# Fitting a nanobody to a DnaA helix-turn-helix

A histidine sits in the middle of a helical binding site, among small alanines, leucines and long polar side chains. The target is the helix-turn-helix of the DnaA protein from Bosea lathyri, and the binder is a 121-residue nanobody. All structures and outcomes here are computed, and no experiment supports them.

Target sequence: MGLQVNARLQHEIALMAARFRVEPEDIVGRSRLRMAGKARRAVWSRLVTRYPGGAFGIAALAQMFDRTPEAIRRGIEHHRSKRKYWKRPKTRKGKPS

Starting nanobody: QVQLVESGGRLVQTGGSLRLSCAASGDTFNIISMGWFRQAPGKEREFVAAIFFIDDITYYADSVAGRFTISRDNAKNTVALQMNSLKPEDTAIYYCAAFASLGPLRVKTYWGQGTQVTVSS

Folding the sequences together gives this model.
């Protein structure tokens, strides 16, 4: 994993950990805390949306987080489905506001 | 270890402006991004703004977009938050955060002590 890719991953993990009031380790690992799951799915969705072109595709995220590609895809779909009832989703802007 | 010191918080009238500053000191070479969060009495801490150091991409909460600007001075390890068109809803303690890389998939978050911003009607 290249240095810039790793730093972008770490940035998103840290930002979502702070936003959802969990530890970065909760996002990286398999914590079952409700807010850790929400933060992790937000990280996956933001990385896929914000960095198109393959560095953070489904397969790459699966390898990085030690998940199946289907688990990543389902997590992103779950995150996006909760946001479809909002007028302005946080993760659908080019750069999050 | 990283130490963060916020400054600039004060009482200001609705429609006014403030500039907050956050200076990082200590082992700052691994900092990959910095940002601001805020917490109003009786509310959960919320994200305000962040800047990613590799490409200077900035991020804002919807509630402050277009009114607040985050910037940094690499030579000083300082980030600033310019807050314009302030509203009473912006009243909060503003906390600086720094995110430091500890290795693959490992990151540490450092917090400042906070600076009070009060926006009067």
């Amino acid at each position: 994993m290249g240095l810039q890719v790793n730093a972008r991953l770490q940035h998103e993990i840290a930002l979502m950990a702070a936003r959802f009031r969990v530890e970065p380790e909760d996002i990286v690992g398999r914590s079952r805390l409700r807010m850790a799951g929400k933060a992790r799915r937000a990280v996956w969705s933001r990385l896929v949306t914000r960095y198109p072109g393959g560095a953070f595709g489904i397969a790459a995220l699966a390898q990085m987080f030690d998940r199946t590609p289907e688990a990543i895809r389902r997590g992103i779909e779950h995150h996006r489905s909760k946001r479809k009832y909002w007028k302005r989703p946080k993760t659908r802007k080019g750069k999050p506001s | 270890q990283v130490q963060l010191v916020e400054s600039g918080g004060r009482l200001v009238q609705t429609g006014g402006s403030l500039r907050l500053s956050c200076a990082a000191s200590g082992d700052t070479f691994n900092i990959i991004s910095m940002g601001w969060f805020r917490q109003a009495p009786g509310k959960e801490r919320e994200f305000v703004a962040a800047i990613f150091f590799i490409d200077d991409i900035t991020y804002y909460a919807d509630s402050v977009a277009g009114r607040f600007t985050i910037s940094r001075d690499n030579a000083k390890n300082t980030v600033a938050l310019q807050m314009n068109s302030l509203k009473p809803e912006d009243t909060a303690i503003y906390y600086c955060a720094a995110f430091a890389s500890l290795g693959p998939l490992r990151v540490k978050t450092y917090w400042g002590q906070g600076t009070q911003v009060t926006v009067s009607s």

Numbering runs sequentially along each chain, without an antibody scheme. At the start, the nanobody's CDR1 and CDR2 loops gather around that histidine, target H11. CDR3 lies along target Q10 and A14, and framework aromatics cover target L15 and A18. Each variant edits the running best, initially the starting nanobody, and is compared with it.

## CDR2 and the tip of CDR3

What happens with F52Y/T58I/R106K, spread over CDR2 and CDR3? Predicted affinity decreases sharply. F52 originally rests against target A7, R8 and H11, the R106 backbone hydrogen-bonds to target Q10, and T58 has no lasting contact. The variant cannot be placed reliably on the target, so there are no new contacts to explain the loss.

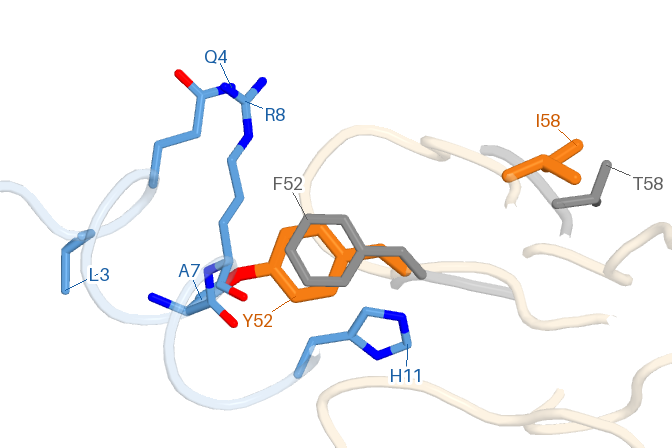
F52Y/T58I near target A7, R8 and H11, with old side chains gray, new ones orange and target residues blue. These views use one predicted model apiece and draw its polar contacts as dashes; a bond that most other predictions lack is treated as absent in the text.

Does I57L in CDR2 matter? Predicted binding holds level, and the starting design stays. Neither isomer keeps a steady hold on the target, so rearranging this hydrocarbon plausibly has little to change.

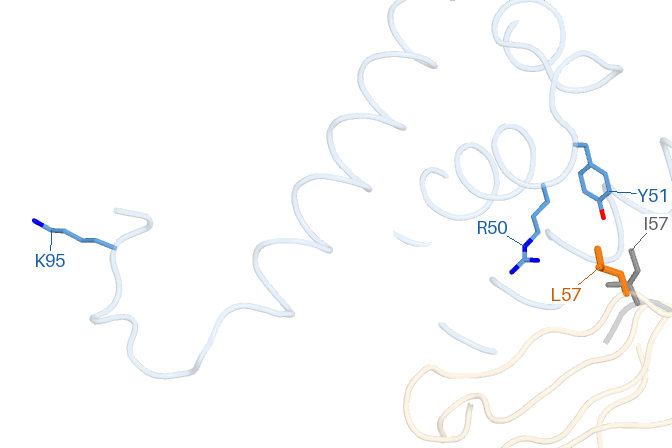
I57L beside target R50, Y51 and K95.

What about the opposite swap in CDR3, L105I? It is predicted to boost binding and becomes the running best. Leucine touches target L9 and V28, while isoleucine also reaches target I13 and F65. Nearby, V107 gains target I13, and the P104 backbone bonds to target Q10. Branching closer to the backbone seems to fit this hydrophobic pocket more fully.

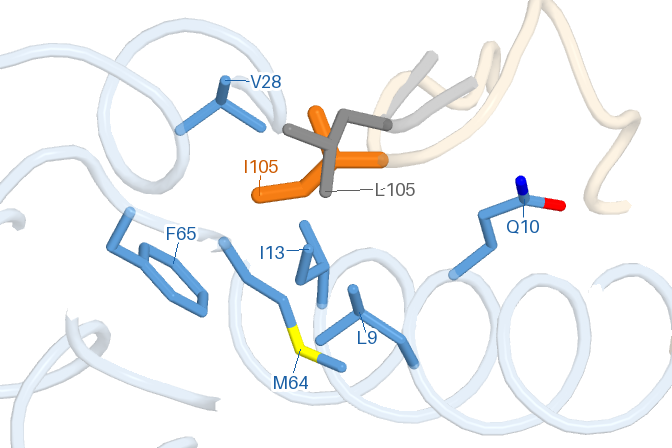
L105I among target L9, I13, V28 and F65.

How does I54V/I57E in CDR2 fare? It is predicted to bind more tightly, and both edits are carried forward. V54 keeps target Q4 but lets go of A7. Where I57 only grazes target R8, glutamate forms salt bridges with target R8 and R50, hydrogen-bonds to Y51 and lies against K95. An acid suits these basic surroundings and is the likelier cause, though neither edit is tested alone.

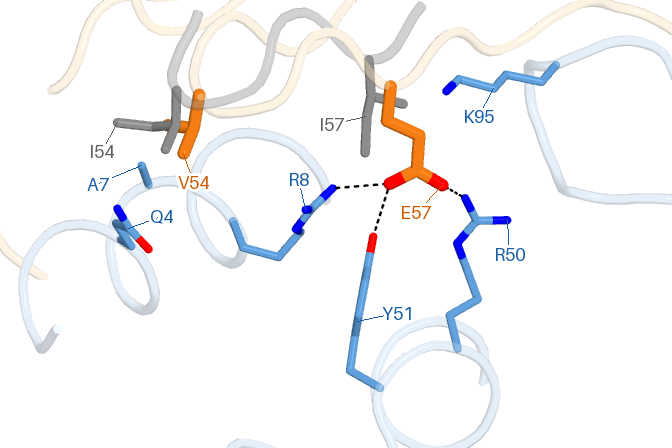
I54V/I57E with target Q4, R8, R50, Y51 and K95.

What does Y59W/I105L/R106H do across the same loops? The result is a predicted loss. Tryptophan adds contact with target L15 and R46 but gives up tyrosine's hydrogen bonds to target R8 and Y51. Leucine retreats from target I13 and F65, and H106, like arginine, only brushes target Q10. Lost hydrogen bonds or looser packing could each contribute.

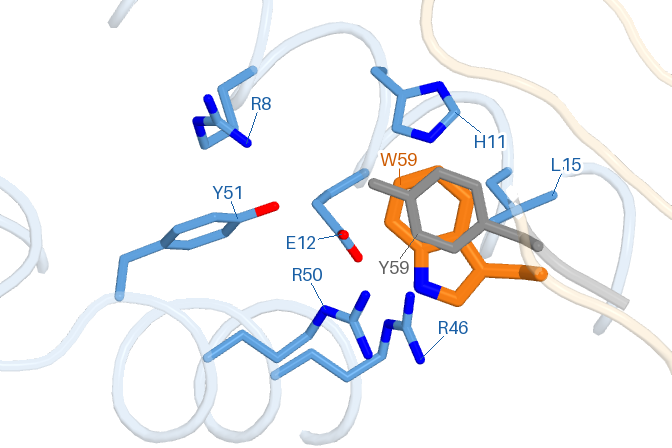
Y59W near target R8, H11, L15, R46, R50 and Y51.

## Around target H11 and Q10

How does CDR2 respond to F52L? Predicted affinity is about unchanged, and the edit is not kept. Leucine meets the same target residues as phenylalanine, A7, R8 and H11, which suggests that an aromatic ring is unnecessary here.

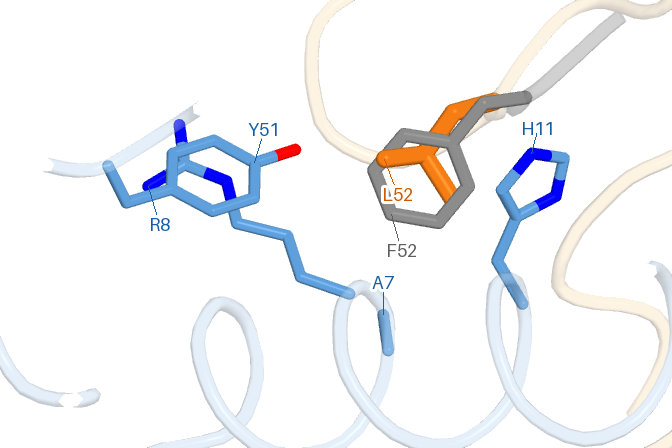
F52L against target A7, R8 and H11.

And R106L on its own in CDR3? This edit is predicted to diminish binding. Arginine only skims target Q10, whereas the leucine residue bonds to it through the backbone and touches target V28. These added contacts do not explain the loss.

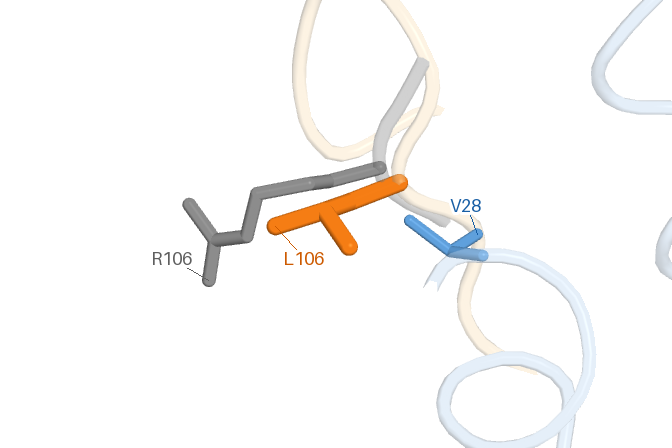
R106L next to target V28.

What comes of pairing F52I/F99H in CDR2 and CDR3? The variant is a much poorer predicted binder. I52 keeps target R8 and H11 but loses A7, and H99 keeps target A14 but loses L15. The bridge from E57 to target R50 also goes. Polar histidine may cover a hydrophobic patch badly, but the pair leaves the blame unresolved.

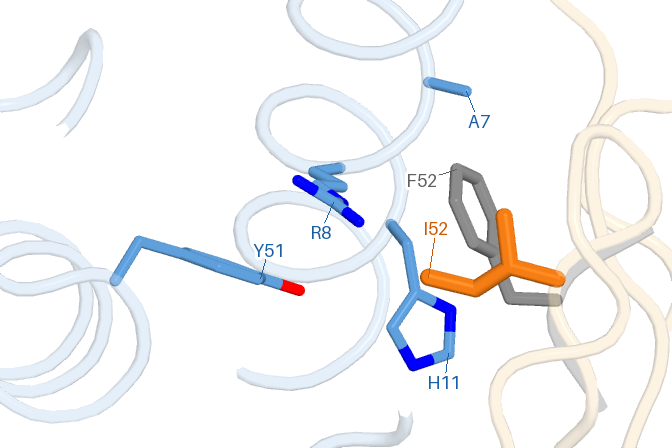
F52I with target A7, R8, H11 and Y51.

What is the effect of I32P in CDR1? It is predicted to bind more weakly. Isoleucine spans target A7, Q10 and H11, while proline reaches only A7. Shorter reach is one possible cause, and proline's constraint on the loop backbone is another.

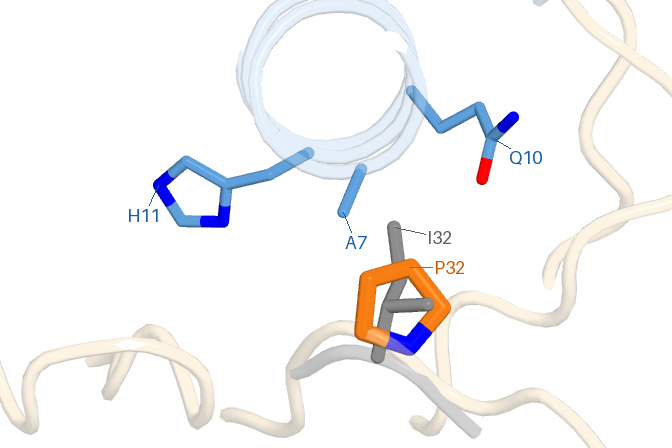
I32P beside target A7, Q10 and H11.

## The hydrophobic face and the loops beside it

Where does V54H/T58Y/V107S, in CDR2 and CDR3, lead? It brings a large predicted loss. H54 no longer holds target Q4, and Y58, like threonine, makes only glancing contact. V107 nestles among target Q10, I13, A14 and P24, but serine merely grazes target P24 and E25. Vacating that mostly nonpolar hollow is a plausible cause, though it is not isolated.

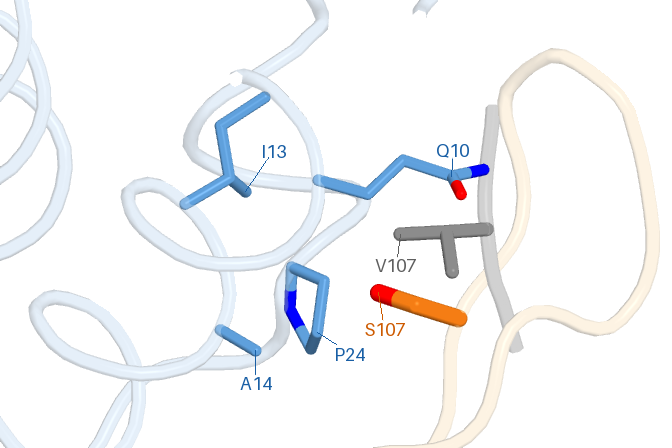
V107S among target Q10, I13, A14 and P24.

How do the same loops take T58P/I105F? Predicted affinity decreases steeply. P58 remains peripheral. Phenylalanine keeps target L9 and V28 but trades I13 and F65 for M64, while neighboring P104 and V107 lose their hold on target Q10. The ring may be too bulky for the pocket, although proline could also distort CDR2.

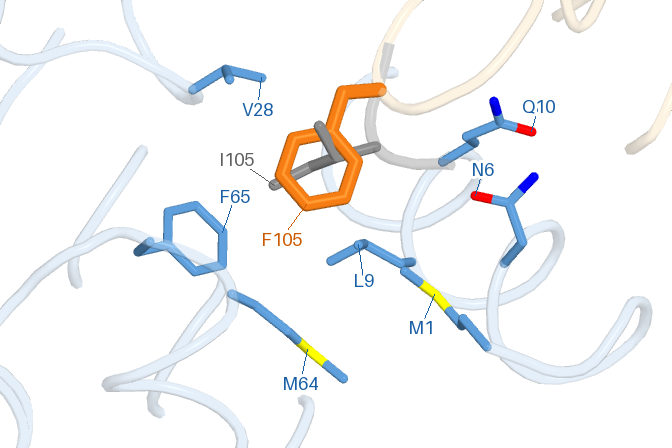
I105F near target L9, V28, M64 and F65.

What follows from S33N/D55N in CDR1 and CDR2? The pair is predicted to diminish binding greatly. S33 hydrogen-bonds to target H11, and D55 forms a salt bridge with target R8. With the asparagines, no dependable arrangement of the complex emerges. Crowding the histidine or removing the negative charge could be responsible.

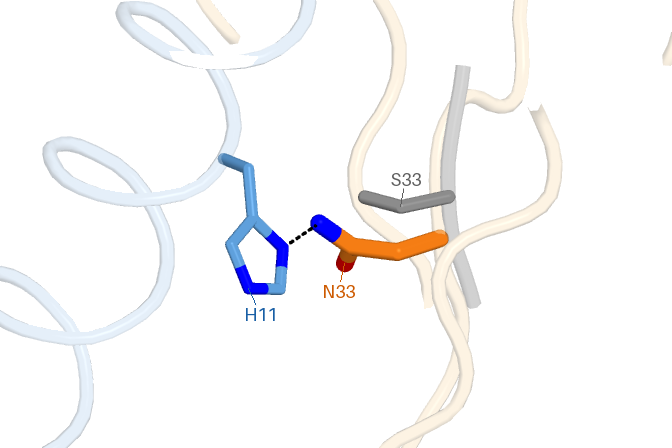
S33N next to target H11.

Does A100K in CDR3 make a difference? The variant is an equally good predicted binder and is not carried forward. Neither alanine nor lysine engages the target steadily, which probably leaves room for the added length and charge.

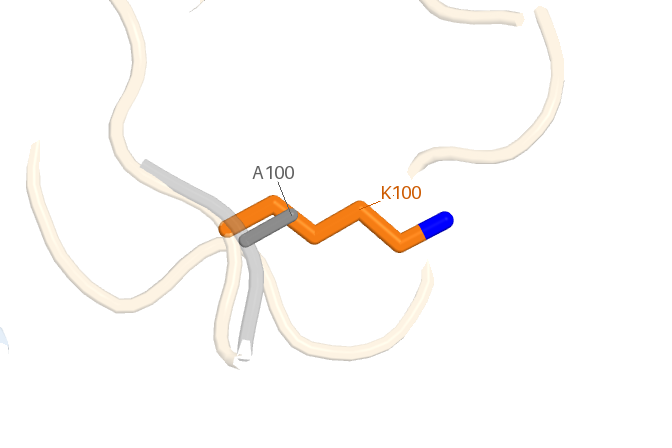
A100K, with no target residue close enough to be drawn.

What does I32V/F52L/S101G, involving every CDR, achieve? Predicted affinity increases, and this becomes the running best. V32 retains only target A7, L52 retains only target H11, and glycine gives up serine's hydrogen bond to target Q10. Fewer contacts do not account for the gain, and F52L alone is neutral in the earlier variant. The smaller residues might let the loops settle more comfortably. Since V32 has the same lone partner as P32, reach alone seems not to explain proline's result.

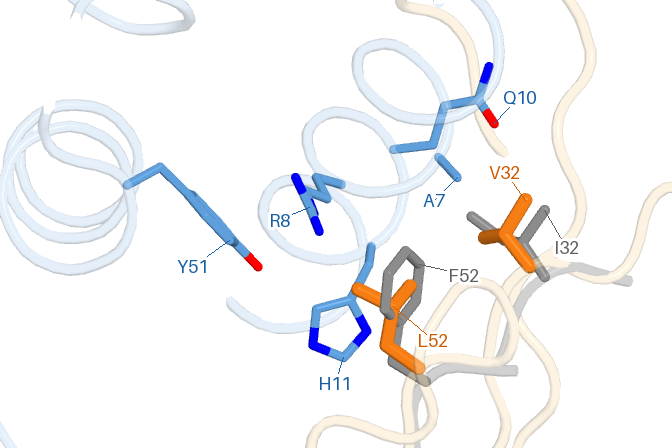
I32V/F52L with target A7, R8, Q10 and H11.

## Along CDR3

What does V107H do? It is predicted to bind far more weakly. Histidine still meets target Q10, I13 and P24 but loses A14, and the nanobody shifts on the target. P104 loses its bond to target Q10, and I105 leaves target L9. Together with the serine variant, this suggests a hollow suited to a compact, nonpolar side chain.

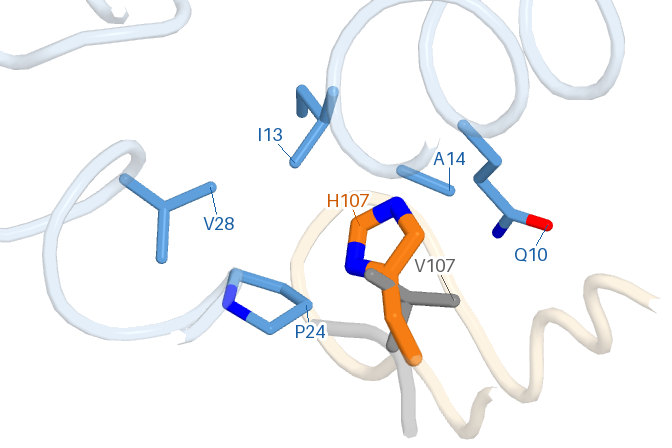
V107H among target Q10, I13, A14 and P24.

How does F99L compare? It is predicted to diminish binding severely. Phenylalanine covers target A14 and L15, whereas leucine touches A14 and Q10. S33 also loses its hydrogen bond and packing with target H11. Both histidine and leucine here lose target L15, so a large hydrophobic ring appears necessary to span the patch.

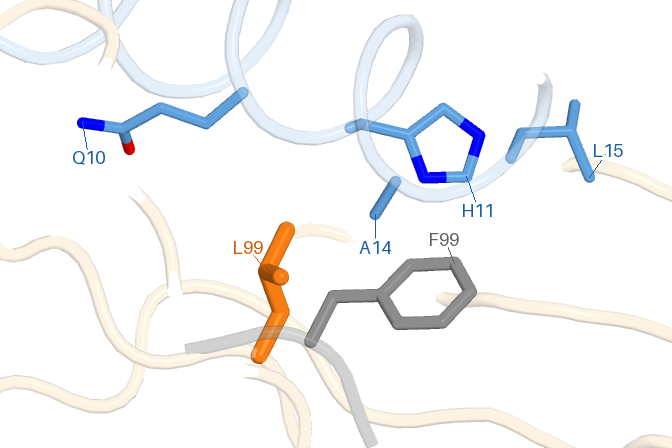
F99L near target Q10, H11, A14 and L15.

What about P104D? There is no appreciable predicted change, so proline stays. Both residues bond to target Q10 through the backbone, which probably makes the side chain secondary. The bond from G103 to that glutamine disappears as one from R106 appears.

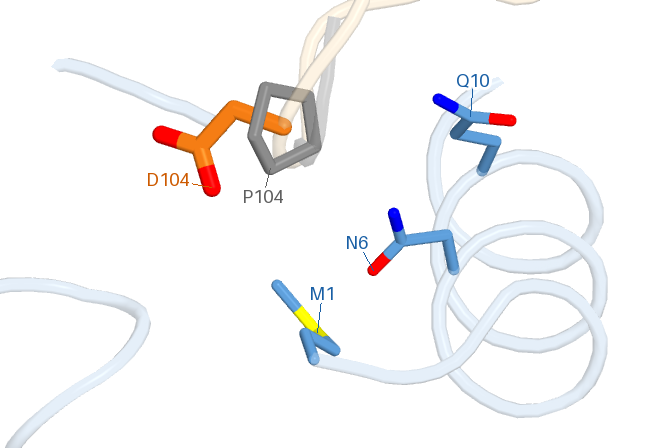
P104D beside target M1, N6 and Q10.

And the adjacent edits I105L/R106D? Predicted affinity stays about the same, and neither is kept. Leucine again loses target I13 and F65, and aspartate drops arginine's faint contact with target Q10. The contacts do not explain why this costs nothing. Aspartate may compensate, or isoleucine's advantage may depend on its surroundings.

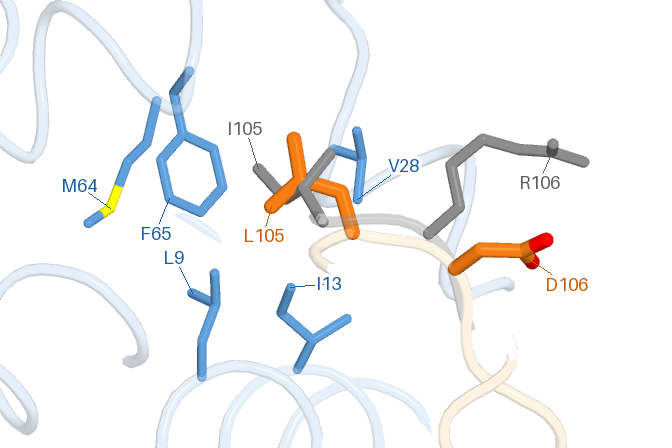
I105L/R106D near target L9, I13, V28 and F65.

## What the target wants

The best design overall carries I32V/F52L/I54V/I57E/S101G/L105I. It is predicted to bind much more tightly than the start, with a confidently modelled interface.

Final nanobody: QVQLVESGGRLVQTGGSLRLSCAASGDTFNIVSMGWFRQAPGKEREFVAAILFVDDETYYADSVAGRFTISRDNAKNTVALQMNSLKPEDTAIYYCAAFAGLGPIRVKTYWGQGTQVTVSS

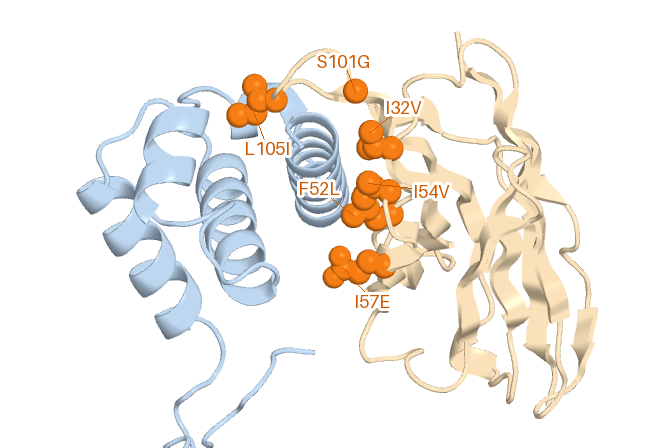
The whole final complex, with the target pale blue, the binder pale orange and side chains that differ from the start as orange spheres.

The predictions favor closely fitted hydrophobic side chains in CDR3: phenylalanine at 99 over target A14 and L15, valine at 107 between target I13, A14 and P24, and isoleucine at 105 in the pocket of target L9, I13, V28 and F65. Framework F37, F47 and W111 extend this cover across target L15 and A18, though they are never varied.

On the polar side, the favored design has small S33 bonding to target H11, acidic D55 and E57 facing target R8 and R50, and Y59 bonding to target Y51. The evidence for these comes from combined edits. The CDR3 backbone holds target Q10, modest nonpolar residues serve at binder positions 32, 52 and 54, and positions 100 and 104 tolerate the charges tried.

Single edits argue against proline at 32, leucine at 99 or 106, and histidine at 107. Combined edits also cast doubt on polar residues at 99 or 107 and a bulky ring at 105. On this target, the predictions reward a good fit more consistently than added contact.